Biochemist: The target is a DUF6292 domain-containing protein from Rhodococcus.

Target sequence: MTEQMLVDATVGLGFERYVQRVAVGVGAGIEQWCCRREHPLEAYIALDRTVPRFPGREVALLWEETCGWALAVETRSGEDLIVLGYLGEHAVPTPDAVADFAATLGTRSPHWVMNRPLADSDETARELRSYSGSAYA

Starting minibinder: MRYYLVRELVRVARKVFRNDPDAKAGDRLVSNTIDFDDRDGSATMTQIFPADANVPASVRPLLDGEGGPYRAVRFRIVGDEVTITATLIPELPR

Structural biologist: All structures and binding outcomes here are predicted by a model rather than measured.

Biochemist: What happens with the binder changes N32K and F36V?

Structural biologist: Binder N32, on the first strand, hydrogen-bonds to target E16, W33 and C35 and rests against C34; binder F36 touches target R36. Predicted affinity is far lower, so the starting design stays. No reliable binding pose emerges. Lysine may fit poorly where the strands meet, but either change could be responsible.

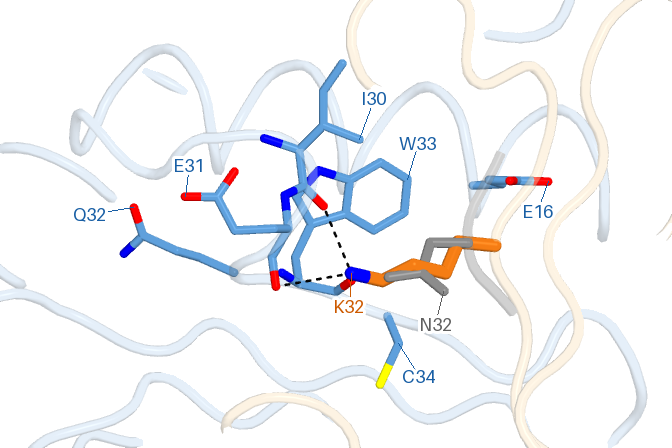
N32K near target E16 and I30 through C34, with the old side chain gray, the new one orange and the target blue. Only one of the repeated predictions is pictured each time, with dashes for its possible hydrogen bonds; the text goes by what most predictions agree on, which may be fewer bonds.

Biochemist: What about V6M, R11N and I34S?

Structural biologist: In the binder's helix, V6 touches target Y44 and R11 pairs with target E58. Binder I34 contacts target C34 and bonds backbone to backbone with C35. The step is predicted to be deleterious. Methionine reaches more target residues and serine keeps the backbone bond, but salt bridges to target E58 and E74 disappear, as does binder N32's bond to target C35. Those losses may outweigh the gains.

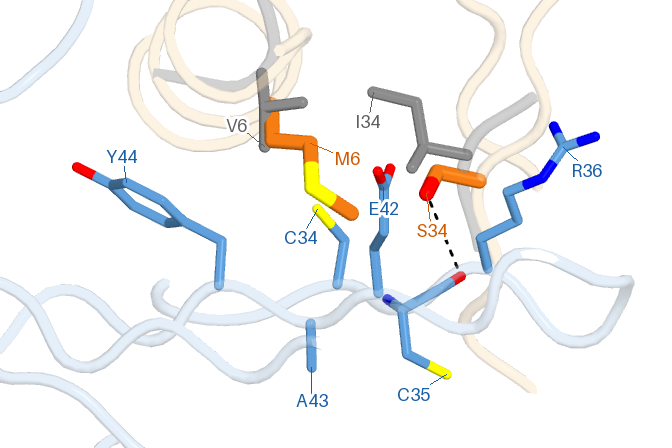
V6M and I34S beside target C34, C35 and Y44.

Biochemist: And R18S, D35P and M45R?

Structural biologist: Binder R18 and D35 form salt bridges with target D48 and R36, while binder M45 touches target C34. This is computed to be strongly unfavorable, with no dependable pose. Both charge pairs are removed, and proline, lacking a backbone NH, may distort the strand.

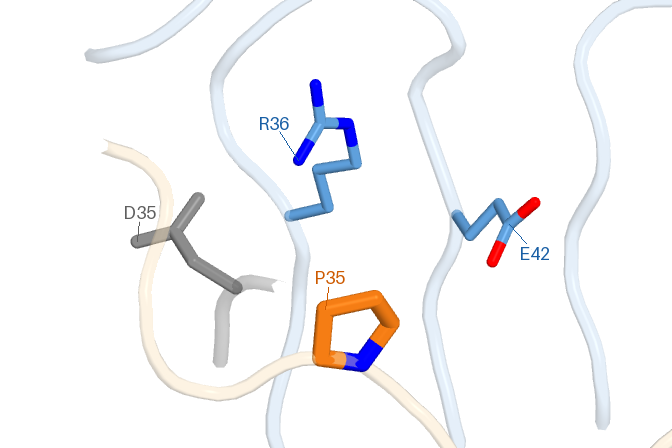
D35P near target R36 and E42.

Biochemist: How do Y3A, T33R and D35E fare?

Structural biologist: The loop tyrosine contacts target L62, L81 and E64; on the strand, threonine touches target C35 and R37, and aspartate pairs with R36. The changes are predicted to destabilize the complex. Alanine only grazes the target, while arginine sits near target R37 and glutamate near E38, without the salt bridge. Lost packing and charge repulsion are plausible causes.

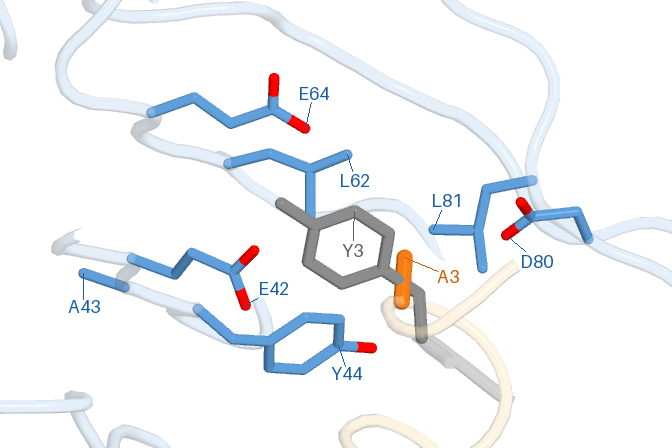
Y3A near target Y44, L62, E64 and L81.

Biochemist: What do F17W, V30L and A57R do?

Structural biologist: Binder F17, in the helix, lies against target E31; the other two have no consistent contact. Predicted affinity is higher, making this the best design so far. Tryptophan covers target I30 as well as E31, leucine brushes target E16 and R17, and arginine stays unengaged. The broader ring may help, though its effect isn't isolated.

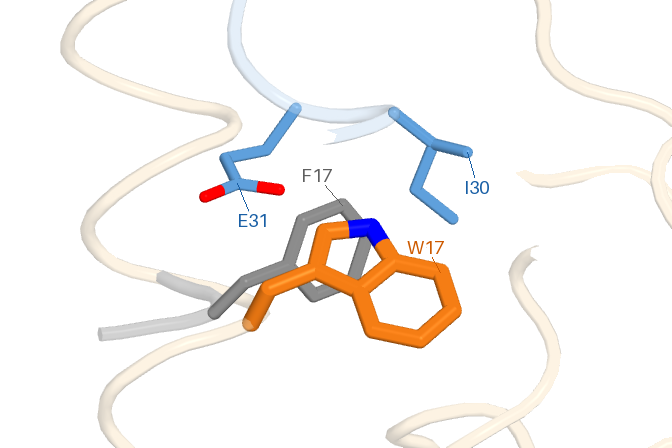
F17W beside target I30 and E31.

Biochemist: On that background, what about V6A, L29V and Q47N?

Structural biologist: Valine touches target Y44, the loop leucine meets target I30 and W33, and the second-strand glutamine bonds to I30's backbone. The step is predicted to be neutral and isn't kept. The hydrogen bond goes, but the smaller residues at 6 and 29 still reach target Y44 and I30, which may suffice.

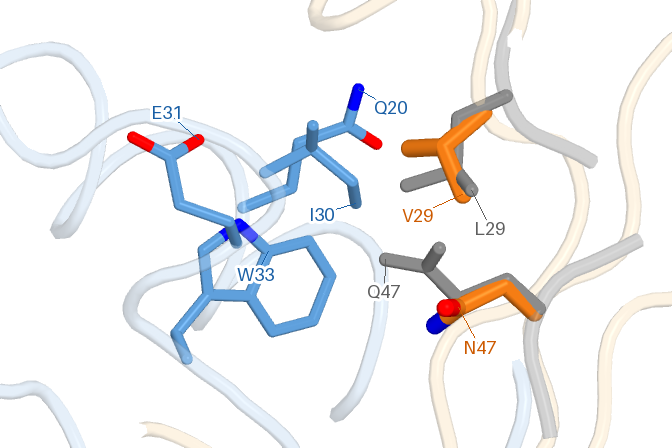
L29V and Q47N near target I30 and W33.

Biochemist: What comes of N32V with F36E?

Structural biologist: Asparagine here bonds to target E16, I30, W33 and C35, and phenylalanine leans on target R36. The result is inferior by the score. Glutamate gains a salt bridge to R36, but valine keeps only the C35 hydrogen bond. Its nonpolar side chain probably cannot replace the amide against the target's backbone.

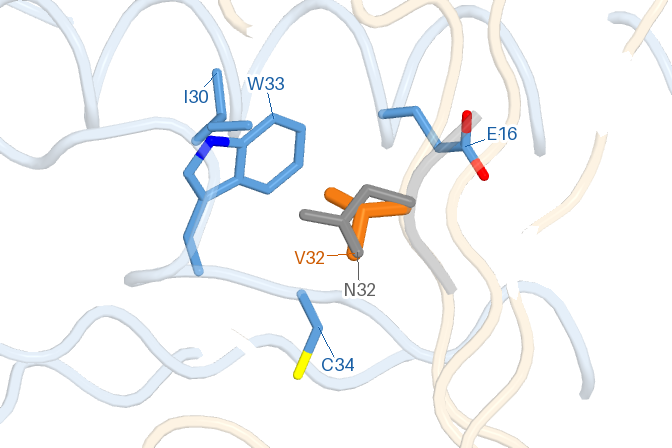
N32V among target E16, I30, W33 and C34.

Biochemist: And L29V with P69R?

Structural biologist: Binder L29 touches target I30 and W33; binder P69, on the third strand, has no lasting contact. The pair is predicted to be beneficial and carries forward. Valine retains target I30, which binder N32 now also nestles against, and binder M45 regains target C34. Arginine finds no partner. The fit may be snugger, but neither change can take sole credit.

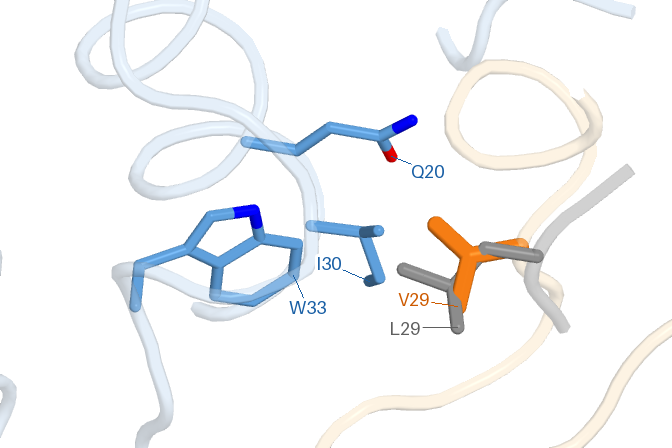
L29V near target Q20, I30 and W33.

Biochemist: How about Y3R, V6P and E8D?

Structural biologist: Tyrosine contacts target Y44, L62, L81 and E64, valine touches Y44, and glutamate has no regular partner. The step is computed to be favorable and becomes the best design so far. Proline keeps Y44 and may suit the helix's start, while neither other new residue engages steadily. Binder R7 trades its salt bridge with target E74 for a bond to E79's backbone. These contacts don't readily explain the gain.

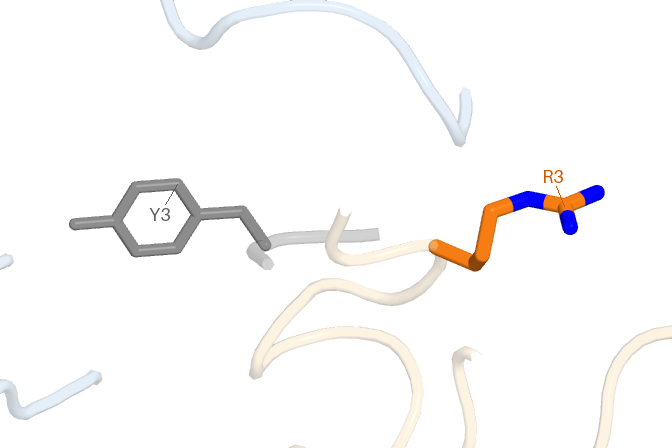
Y3R, with the old binder laid onto the new pose and no target residue close enough to draw.

Biochemist: What follows from R7I and R71I?

Structural biologist: Binder R7 lies against target Y44 and L81 and bonds to E79; binder R71 makes no stable contact. The changes are predicted to stabilize the complex, and both are kept. Binder I7 meets target Y44 and E74, binder I71 stays unengaged, and binder R18 gains salt bridges to target E31 and D48. A compact hydrophobic residue may seat the helix better, though position 71 could contribute.

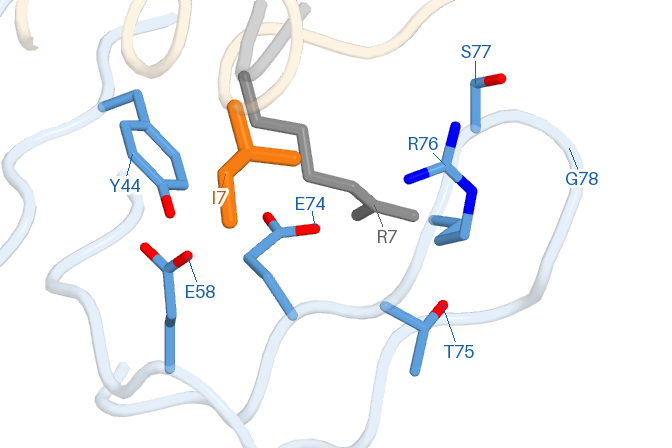
R7I beside target Y44 and the E74 to G78 loop.

Biochemist: What about L5M, A13L and F36V?

Structural biologist: All three only skim the target: leucine at G78 and E79, alanine at E31, phenylalanine at E42. Predicted affinity is much lower. Methionine gains packing with target Y44, L62 and L81, the others remain marginal, and binder R18 and Q47 lose some packing. The contacts leave so large a drop unexplained.

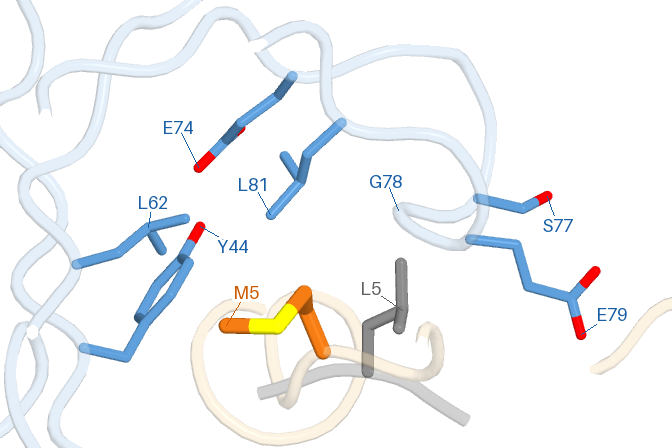
L5M near target Y44, L62 and L81.

Biochemist: And I7R, R11F and N32T?

Structural biologist: Isoleucine touches target Y44 and E74, arginine grazes target R76, and asparagine holds its hydrogen-bond network. This is predicted to be strongly deleterious. The restored arginine reaches target E79 again, phenylalanine finds no partner, and threonine hardly meets target E16 and I30. Losing the network probably matters, as may the reversal at 7.

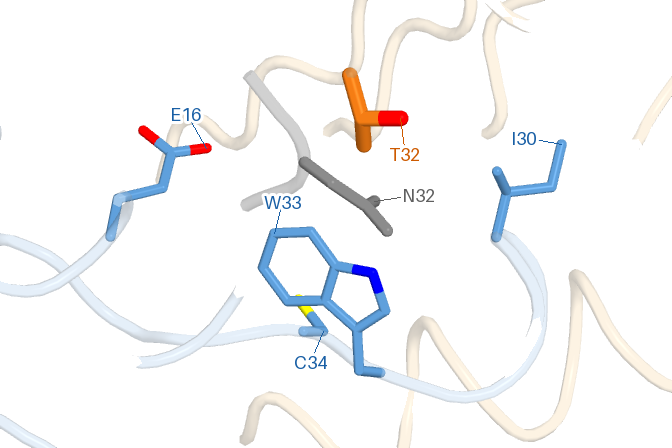
N32T near target E16, I30, W33 and C34.

Biochemist: How do R14Y, N32M and I34W compare?

Structural biologist: Binder R14 touches target E31 and pairs with E58. Binder N32 and I34 both bond to target C35, with isoleucine also against C34 and R36. The design is far inferior by the score, and its placement is too uncertain to read contacts. Methionine's inability to replace the amide's hydrogen bonds is one possible reason.

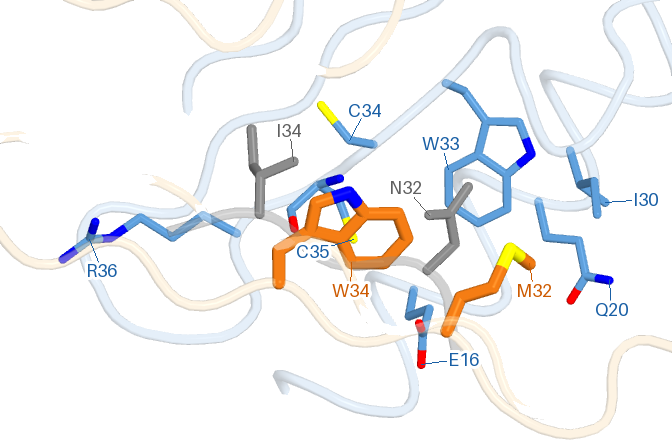
N32M and I34W near target E16 and W33 through R36.

Biochemist: What if R14Y and I34W come with P6M instead?

Structural biologist: Proline rests on target Y44, and the other two start as before. Predicted affinity is lower than for the best design so far. Methionine keeps Y44, tyrosine bonds to target D48 in place of the E58 salt bridge, and tryptophan preserves strand pairing. The lost charge pair may hurt, while the milder drop suggests N32M contributes to the previous result.

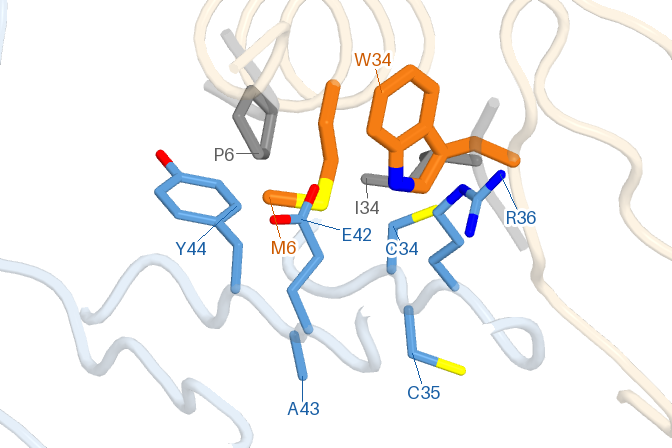
I34W and P6M beside target C34, R36 and Y44.

Biochemist: What happens with R14L and Q47I?

Structural biologist: Arginine contacts target E31 and E58, and glutamine touches target I30. The pair is predicted to destabilize the complex greatly. The binder shifts, leucine keeps only E31, and isoleucine has no persistent contact. A hydrophobic residue at 14 probably suits this acidic patch poorly, though both changes may count.

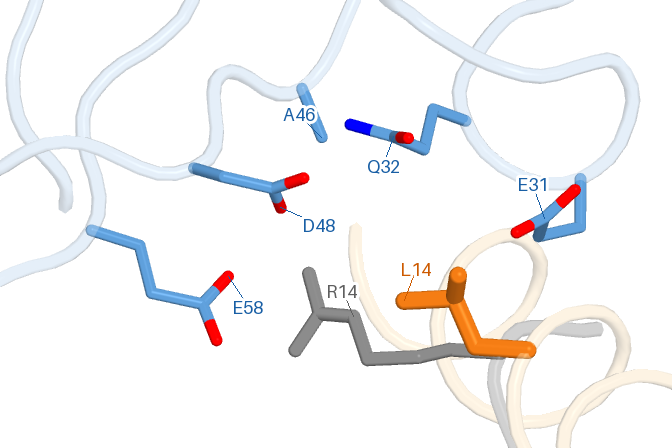
R14L near target E31, D48 and E58.

Biochemist: And L5I, I7Y and V10R?

Structural biologist: Leucine skims target G78 and E79, isoleucine meets target Y44 and E74, and valine lies on target Q32 and Y44. The step is computed to be unfavorable. Arginine gains salt bridges to target E58 and E74, but the binder moves: its I5 reaches target Y44, its P6 leaves that ring, and its Y7 merely brushes target E58. The bulkier residues may displace the helix.

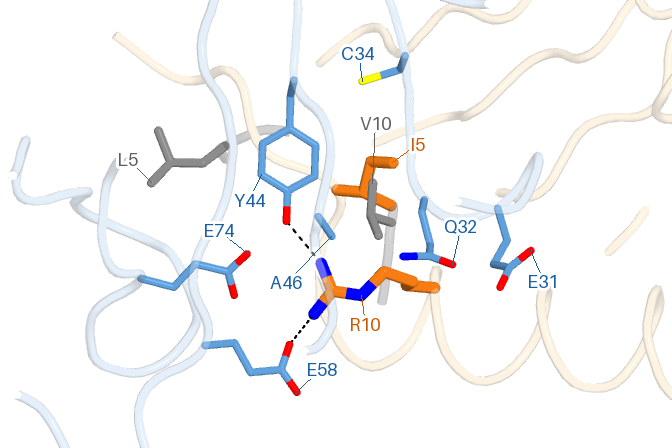
V10R and L5I near target Q32, Y44, E58 and E74.

Biochemist: What about L5E, S31N and I34D?

Structural biologist: Leucine is peripheral, serine hydrogen-bonds to target E16, and isoleucine lies along target C34 through R36. Predicted affinity is far lower. In a shifted pose, serine's bond and isoleucine's backbone pairing are gone, with glutamate near target E42 and aspartate near E16. Repulsion probably compounds the lost bonds.

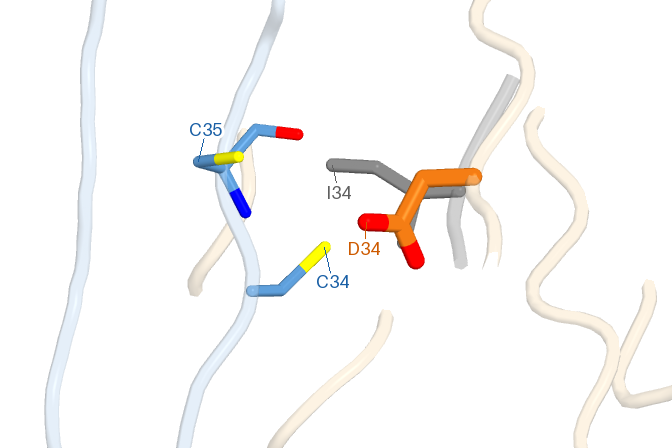
I34D near target C34 and C35, with the old binder laid onto the new pose.

Biochemist: How does R18K with N32K turn out?

Structural biologist: Arginine bridges to target E31 and D48, and asparagine bonds to target E16, I30, W33 and C35. This is computed to be highly unfavorable. Binder K18 loses both bridges despite its charge, perhaps through shorter reach. Binder K32 keeps some hydrogen bonds but loses target C34 and C35, suggesting disrupted strand pairing.

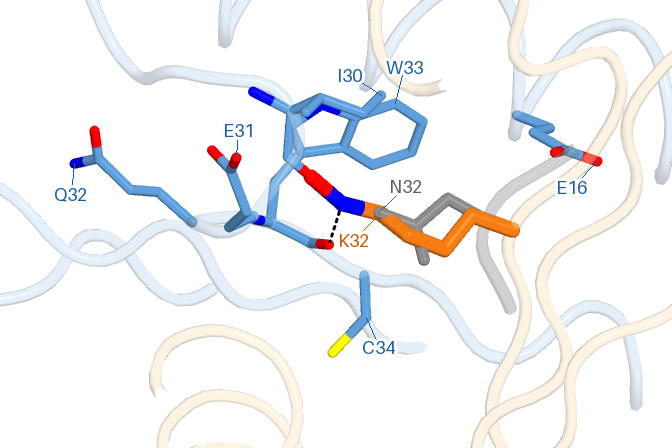
N32K near target E16, I30, W33 and C34.

Biochemist: And R3K with L30A?

Structural biologist: Arginine grazes target S77 and G78, and leucine has no sustained contact. The step is predicted to be neutral and isn't adopted. Lysine is unengaged and alanine only brushes target E16 and R17, so these side chains probably contribute little here.

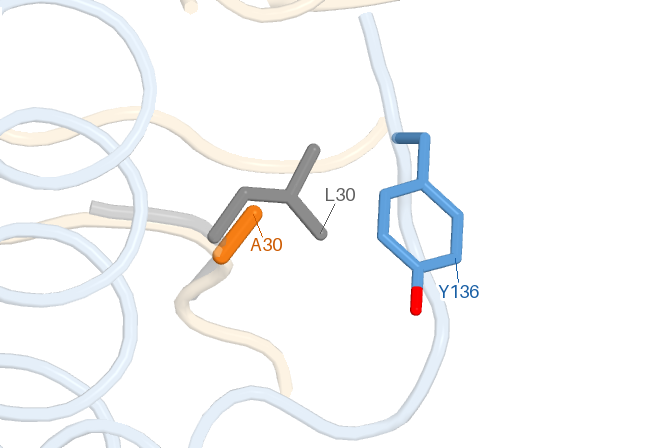
L30A with target Y136.

Biochemist: Which design is best overall?

Structural biologist: The one from the R7I and R71I step, which also carries Y3R, V6P, E8D, F17W, L29V, V30L, A57R and P69R. Its predicted affinity is far higher than the starting design's, and its interface is modelled with confidence.

Final sequence: MRRYLPIDLVRVARKVWRNDPDAKAGDRVLSNTIDFDDRDGSATMTQIFPADANVPRSVRPLLDGEGGRYIAVRFRIVGDEVTITATLIPELPR

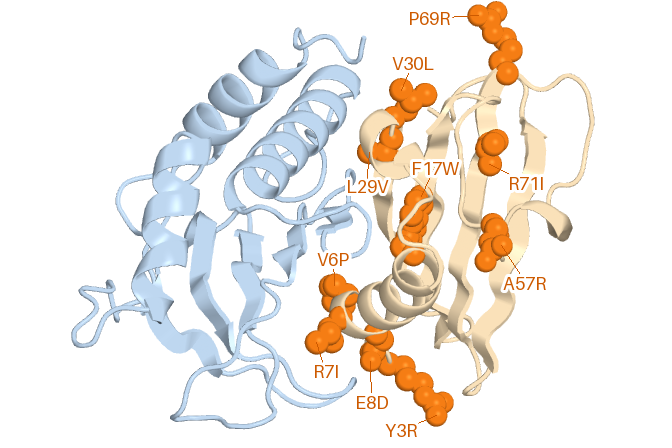
The whole final complex, with the target pale blue, the binder pale orange and side chains that differ from the start as orange spheres.

Biochemist: What does this target want from a binder?

Structural biologist: The predictions favor a strand paired with target C35 through binder positions 32 and 34. They prefer asparagine at 32, for its hydrogen bonds, and isoleucine at 34, flanked by binder S31 bonding to target E16 and binder D35 pairing with target R36.

Along the helix, they favor compact nonpolar residues at 6, 7 and 10 around target Y44, and arginines at 14 and 18 facing target E58, E31 and D48. Binder W17, V29 and Q47 surround target I30, and binder M45 rests on target C34.

They disfavor replacing binder N32 or those arginines, crowding positions 7 and 10, putting proline in the pairing strand, and bringing like charges together. Because every step combines changes, each single-position preference remains an inference.